Client: What is the target, and where does the binder sit?

Consultant: It is a TetR family transcriptional regulator from Mycolicibacterium, possibly just one domain. The site combines a helix, the loop and strand following it, and a stretch near the N-terminus.

Client: The target sequence is: MGFFLAEWHRSAFTDPAITKFVALLESCSAAVATTEFSARLLLVLSVSADDAVYALFTAGSAQEVLRVCTRAGALPQRLTPDVDARILAGAMPYGSGSSASSN

My starting design, a 93-residue minibinder, is: SPFTPKEILVRARMRLGGFKYLLDQAKDPKVPEDDVREIFVEAYENLIADFPEYAKFTIEEAEGFSKEKIIESIKEILEFLKKVIKEAEEKLN

Predicted complex (target, then binder):
Amino acid sequence: MGFFLAEWHRSAFTDPAITKFVALLESCSAAVATTEFSARLLLVLSVSADDAVYALFTAGSAQEVLRVCTRAGALPQRLTPDVDARILAGAMPYGSGSSASSN
Amino acid sequence: SPFTPKEILVRARMRLGGFKYLLDQAKDPKVPEDDVREIFVEAYENLIADFPEYAKFTIEEAEGFSKEKIIESIKEILEFLKKVIKEAEEKLN
């Protein structure tokens, strides 16, 4: 298992299309996971300064990431393997178990 | 096609980026031919779903392509997509 960064050109999307594409990536990631060892989508970054949409996956291979992306309807323009990603558990804004905020 | 010129442009640019990436993968001797073919077949299926006028070969035919035929086919697809993009840009002016 490793981290992979997929990239698409941002001008290929309107703002509603980005939301729809992310939902398709998430749905395809879940479907592939149930039928074969596969990629899991961890986060998506739409970065206007780079004119790019990025998606971070955990997967066993680049091929697994490419399968998810292609099934979602869009082969990435770049896929970077062996990404060193440091996911910070405390960075999640929800799910801290803080019932004091649930009024 | 129910797509507006702007929708055509969005889809064609996305396909162009993906096939450029796949061309580089197909030319890389470290990438297995079967892996390239698998992705090419699915990418081609997405292409003809958006642009049925490009259906120059069947999915079954694509499943039998050599690496060399895949490379040749991607180059032709890139030229088609560049033409589609140019025509869509002209309609938006």

How do they meet?

Consultant: The binder's first helix lies against the target's Phe13 and the segment from Gly73 to Leu79. Its second follows the target helix bearing Gln63, Leu66, Arg67, Thr70 and Arg71. All structures and binding outcomes here come from computation, not measurement.

Client: What does Ala43→Leu do, in the binder's second helix?

Consultant: Computed binding goes down sharply. Alanine only grazes the target's Thr70 and Leu75, and with leucine no reliable complex is predicted. There may be too little room for a larger side chain.

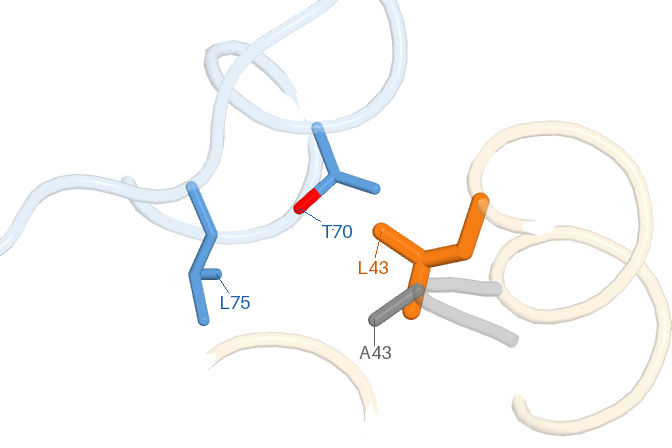
Ala43→Leu near target Thr70 and Leu75, with the old side chain gray, the new one orange and target residues blue. Only one of the repeated predictions is pictured each time, with dashes for its possible hydrogen bonds; the discussion ignores those that don't recur across predictions.

Client: And Asn46→Thr, a turn further along?

Consultant: The modelled interaction gets much weaker. Asparagine hydrogen-bonds to the backbone of target Thr70, whereas threonine merely brushes Thr70 and Gly73. Its shorter reach probably costs that bond.

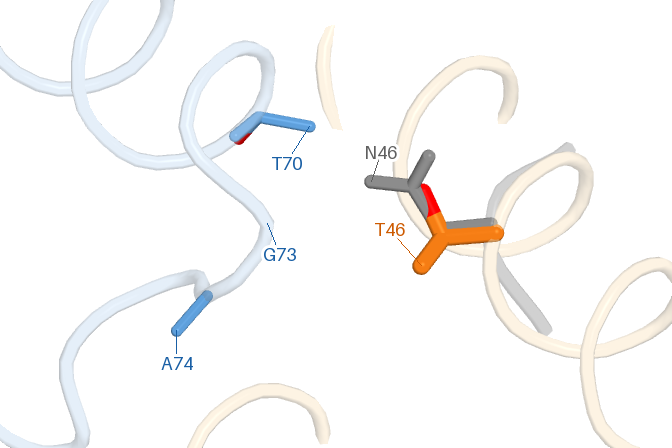
Asn46→Thr with target Thr70, Gly73 and Ala74.

Client: What about Arg15→Phe, in the first helix?

Consultant: Predicted binding is about the same. Arginine's hydrogen bond to the backbone of target Gly73 disappears, and phenylalanine finds no lasting contact, so that bond seems to contribute little.

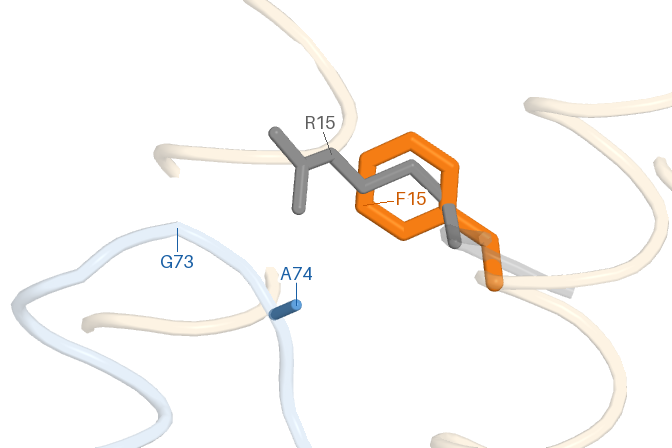
Arg15→Phe beside target Gly73 and Ala74.

Client: How does Asp35→Leu fare, in the second helix?

Consultant: It is predicted to diminish binding greatly. Leucine rests against target Gln63 and Arg67, but the backbone hydrogen bond from position 35 to Gln63 is gone. The binder's Glu38 and Ile39 also lose Gln63, and new contacts elsewhere, including a Glu38 salt bridge to target Arg71, apparently fail to compensate.

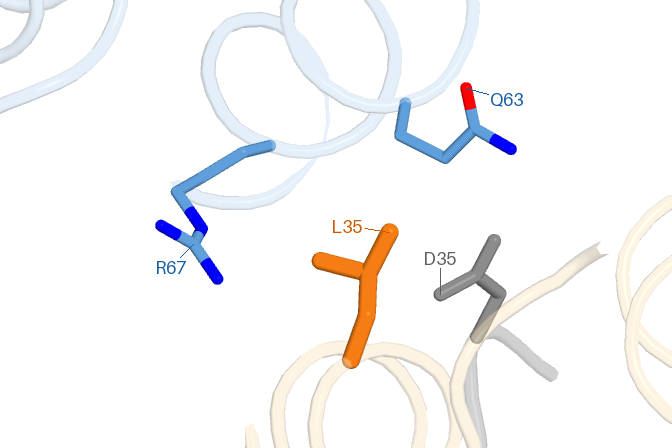
Asp35→Leu with target Gln63 and Arg67.

Client: And Asp35→Asn?

Consultant: Computed binding holds steady. Asparagine keeps both the packing and the backbone hydrogen bond with target Gln63. A compact polar side chain seems to matter here more than negative charge.

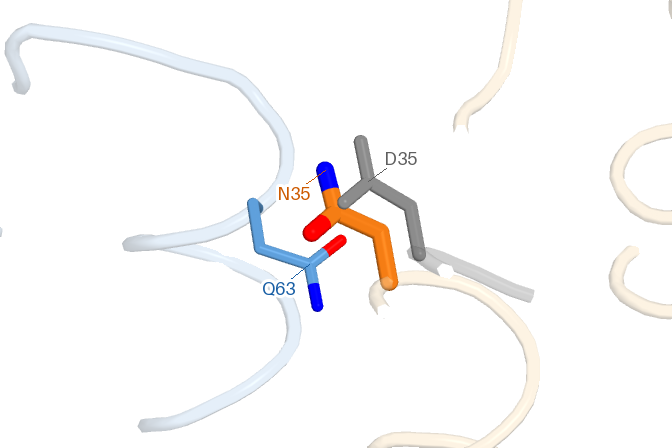
Asp35→Asn next to target Gln63.

Client: What happens with Arg15→His?

Consultant: The modelled interaction is essentially unchanged. Like phenylalanine, histidine gives up the bond to target Gly73 and makes no stable replacement. The starting sequence remains the best design so far.

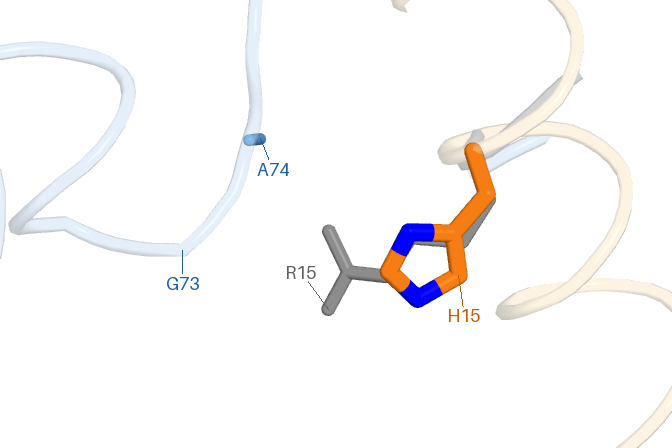
Arg15→His beside target Gly73 and Ala74.

Client: Suppose a trial combines Glu38→Arg + Ile39→Leu in the second helix?

Consultant: Computed binding drops steeply. Glu38 hydrogen-bonds to target Gln63 and forms a salt bridge with Arg67; arginine loses both and puts positive charge beside Arg67. Ile39 packs against target Gln63, Leu66, Arg67 and Leu75, while leucine keeps only Leu66. Repulsion and poorer packing are both plausible causes, and this trial cannot separate them.

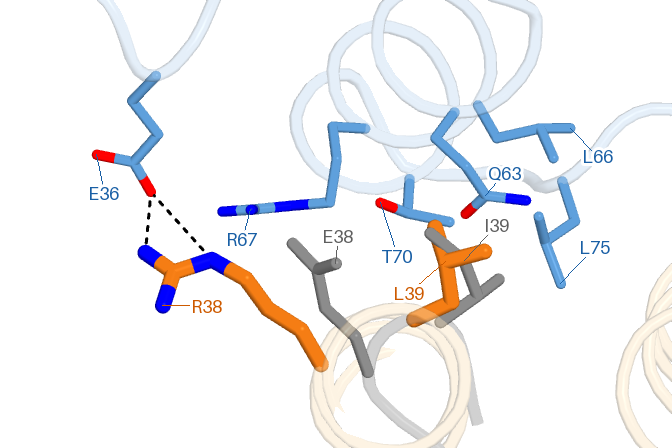
Glu38→Arg + Ile39→Leu with target Gln63, Leu66, Arg67 and Leu75.

Client: What of Tyr21→Glu + Glu42→Tyr, one in each helix?

Consultant: The modelled interaction gets weaker. The binder's Tyr21 spans target Leu66, Leu75, Gln77, Arg78 and Leu79, but glutamate retains only Leu79. Tyrosine at 42 still touches target Thr70 and Arg71, without glutamate's hydrogen bond to the Arg71 backbone. Contacts around target Gln63 rearrange too. Uncovering the leucines probably hurts, though either change could be responsible.

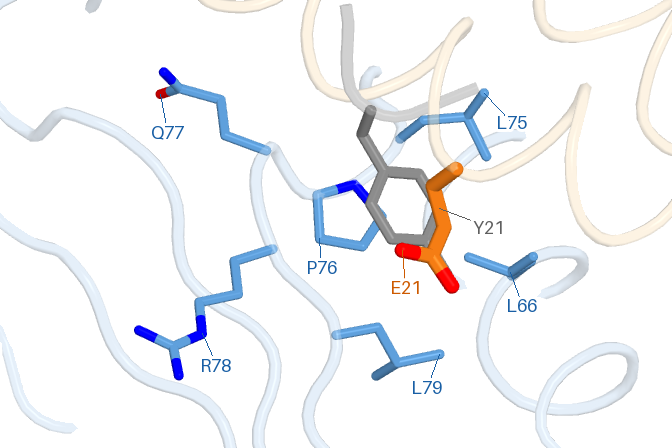
Tyr21→Glu with target Leu66 and Leu75 through Leu79.

Client: And Leu22→Glu, in the first helix?

Consultant: Predicted binding falls a long way. The binder's leucine lies against target Leu75, and glutamate yields no dependable arrangement of the two chains. Burying a charge against that hydrophobic side chain is likely to be costly.

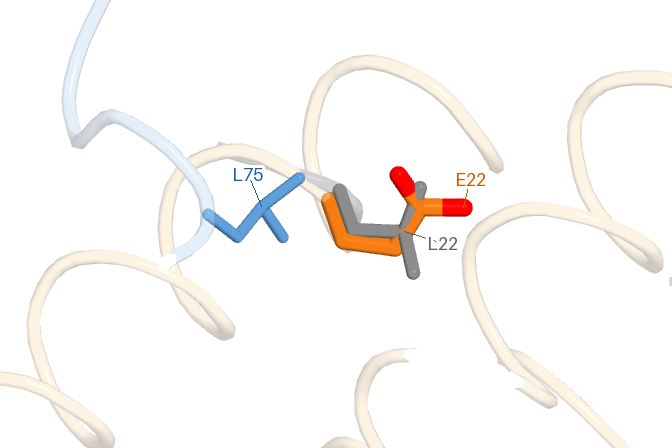
Leu22→Glu beside target Leu75.

Client: How about Gly17→Met + Phe19→Ala, in the same helix?

Consultant: Together they are predicted to diminish binding severely. Gly17 barely reaches target Pro76 and Gln77, Phe19 barely reaches Leu75, and the altered binder has no convincing placement. Such faint contacts don't explain the loss; crowding by methionine or poorer packing within the binder are possibilities.

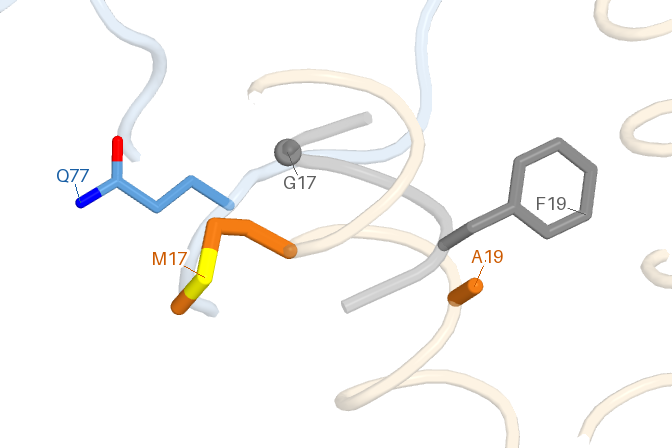
Gly17→Met + Phe19→Ala near target Gln77.

Client: What does Arg13→Tyr + Met14→Trp do, earlier in that helix?

Consultant: Computed binding goes down a great deal. Position 13 trades a glancing contact with target Ser11 for one with Gln77. Tryptophan keeps methionine's contacts with target Phe13 and Ala74 and adds the target's Ala12 and Phe21. The extra packing leaves the decline unexplained, and neither change can be singled out.

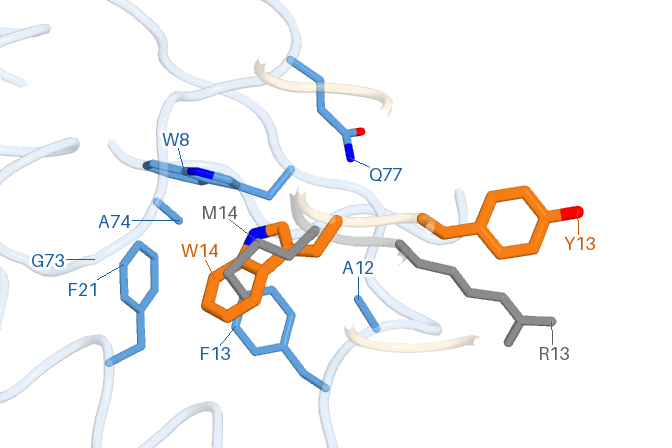
Arg13→Tyr + Met14→Trp with target Ala12, Phe13, Phe21, Ala74 and Gln77.

Client: And Met14→Arg?

Consultant: This is predicted to boost binding. Arginine still packs against target Phe13 and Ala74, and now also touches Ala12 and hydrogen-bonds to its backbone. Its long stem probably stands in for methionine while its tip adds a polar anchor. The change is carried forward in the best design so far.

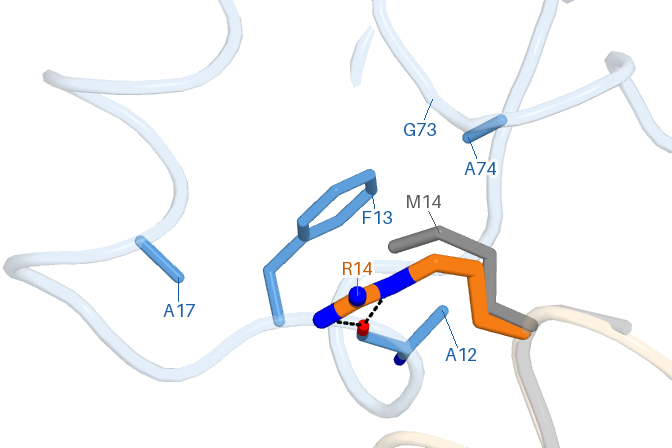
Met14→Arg with target Ala12, Phe13 and Ala74.

Client: On that design, what about Leu22→Phe + Ala43→Leu?

Consultant: The modelled interaction gets far weaker. Both original residues face target Leu75, and enlarging them leaves no trustworthy complex. Ala43→Leu was already damaging alone, so this says little about phenylalanine at 22.

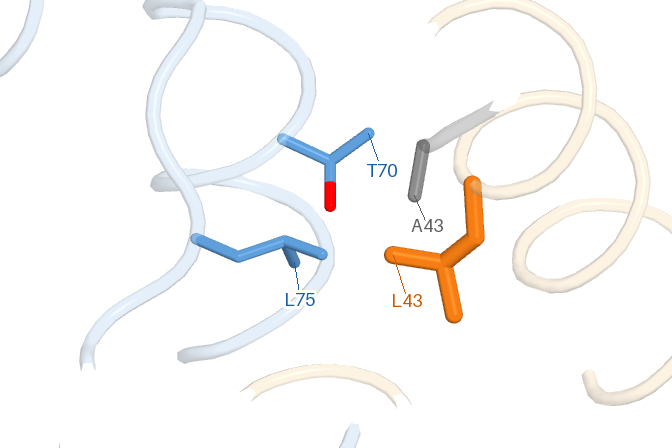
Ala43→Leu near target Thr70 and Leu75.

Client: How does Ile39→Tyr turn out?

Consultant: Computed binding plunges. Isoleucine nestles among target Gln63, Leu66, Arg67 and Leu75, whereas tyrosine gives no credible bound structure. Along with the contacts leucine lost here, that suggests a space selective for shape.

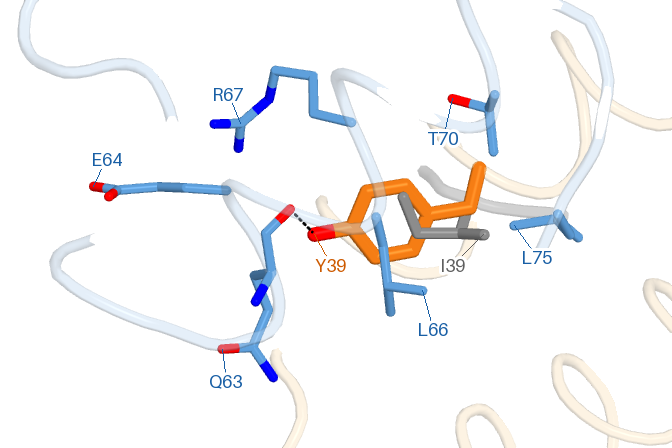
Ile39→Tyr with target Gln63, Leu66, Arg67 and Leu75.

Client: And Tyr21→Trp?

Consultant: It is predicted to diminish binding drastically. Tyrosine fits between target Leu66 and the segment from Leu75 to Leu79, but with tryptophan the binder's position becomes uncertain. The double ring may be too broad.

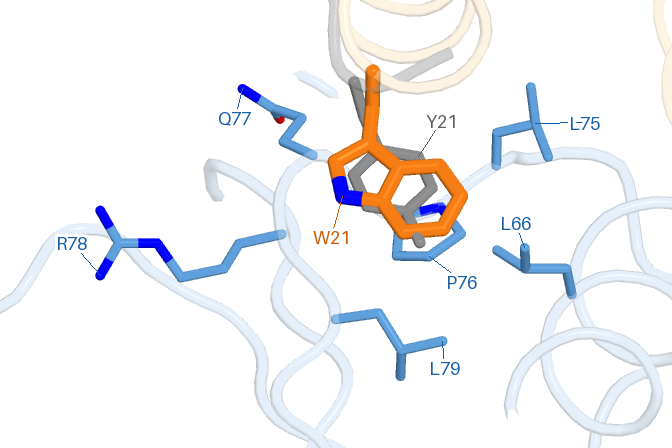
Tyr21→Trp with target Leu66 and Leu75 through Leu79.

Client: What about Gly17→Asn + Tyr21→Phe?

Consultant: Computed binding goes up. Phenylalanine preserves tyrosine's contacts and adds target Pro76. Asparagine lightly touches target His9 and Ala12 as well as Pro76 and Gln77, while the binder's Arg14 stops packing against Ala12 but keeps its hydrogen bond. Dropping the hydroxyl may suit this leucine-rich patch, though the credit belongs to the pair. Both changes are kept.

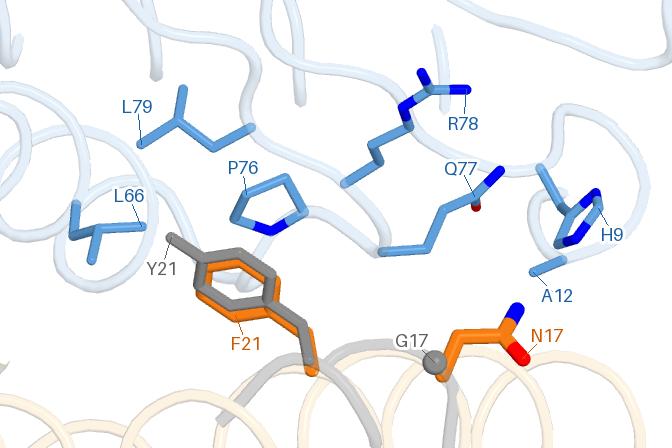
Gly17→Asn + Tyr21→Phe with target His9, Ala12, Leu66 and Pro76 through Leu79.

Client: Which design is best overall?

Consultant: The one carrying Met14→Arg + Gly17→Asn + Tyr21→Phe. Its interface is confidently modelled, and its predicted binding is far stronger than the starting design's.

Its sequence is: SPFTPKEILVRARRRLNGFKFLLDQAKDPKVPEDDVREIFVEAYENLIADFPEYAKFTIEEAEGFSKEKIIESIKEILEFLKKVIKEAEEKLN

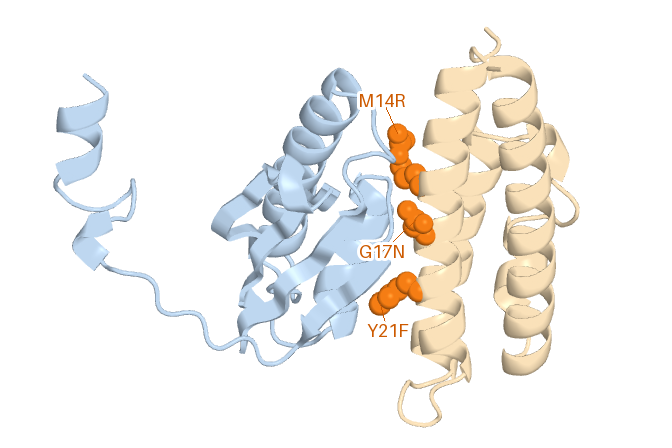
The final complex, with the target pale blue, the binder pale orange and side chains that differ from the start as orange spheres.

Client: So what does this target want from a binder?

Consultant: The predictions favor a closely fitted hydrophobic center over target Leu66 and Leu75: a single aromatic ring at binder position 21, leucine at 22 and isoleucine at 39, with a small alanine at 43. The best combination pairs Phe21 with Asn17.

Around that center they favor polar partners: Arg14 for the backbone of target Ala12, aspartate or asparagine at 35 for Gln63, and Asn46 for the backbone of Thr70. Glutamates at 38 and 42 complement target Arg67 and Arg71, although neither was changed alone. Position 15 tolerates different side chains.

They argue against extra bulk at 21, 39 or 43, negative charge at 22, leucine at 35, threonine at 46 and, less certainly, positive charge facing the target's Arg67.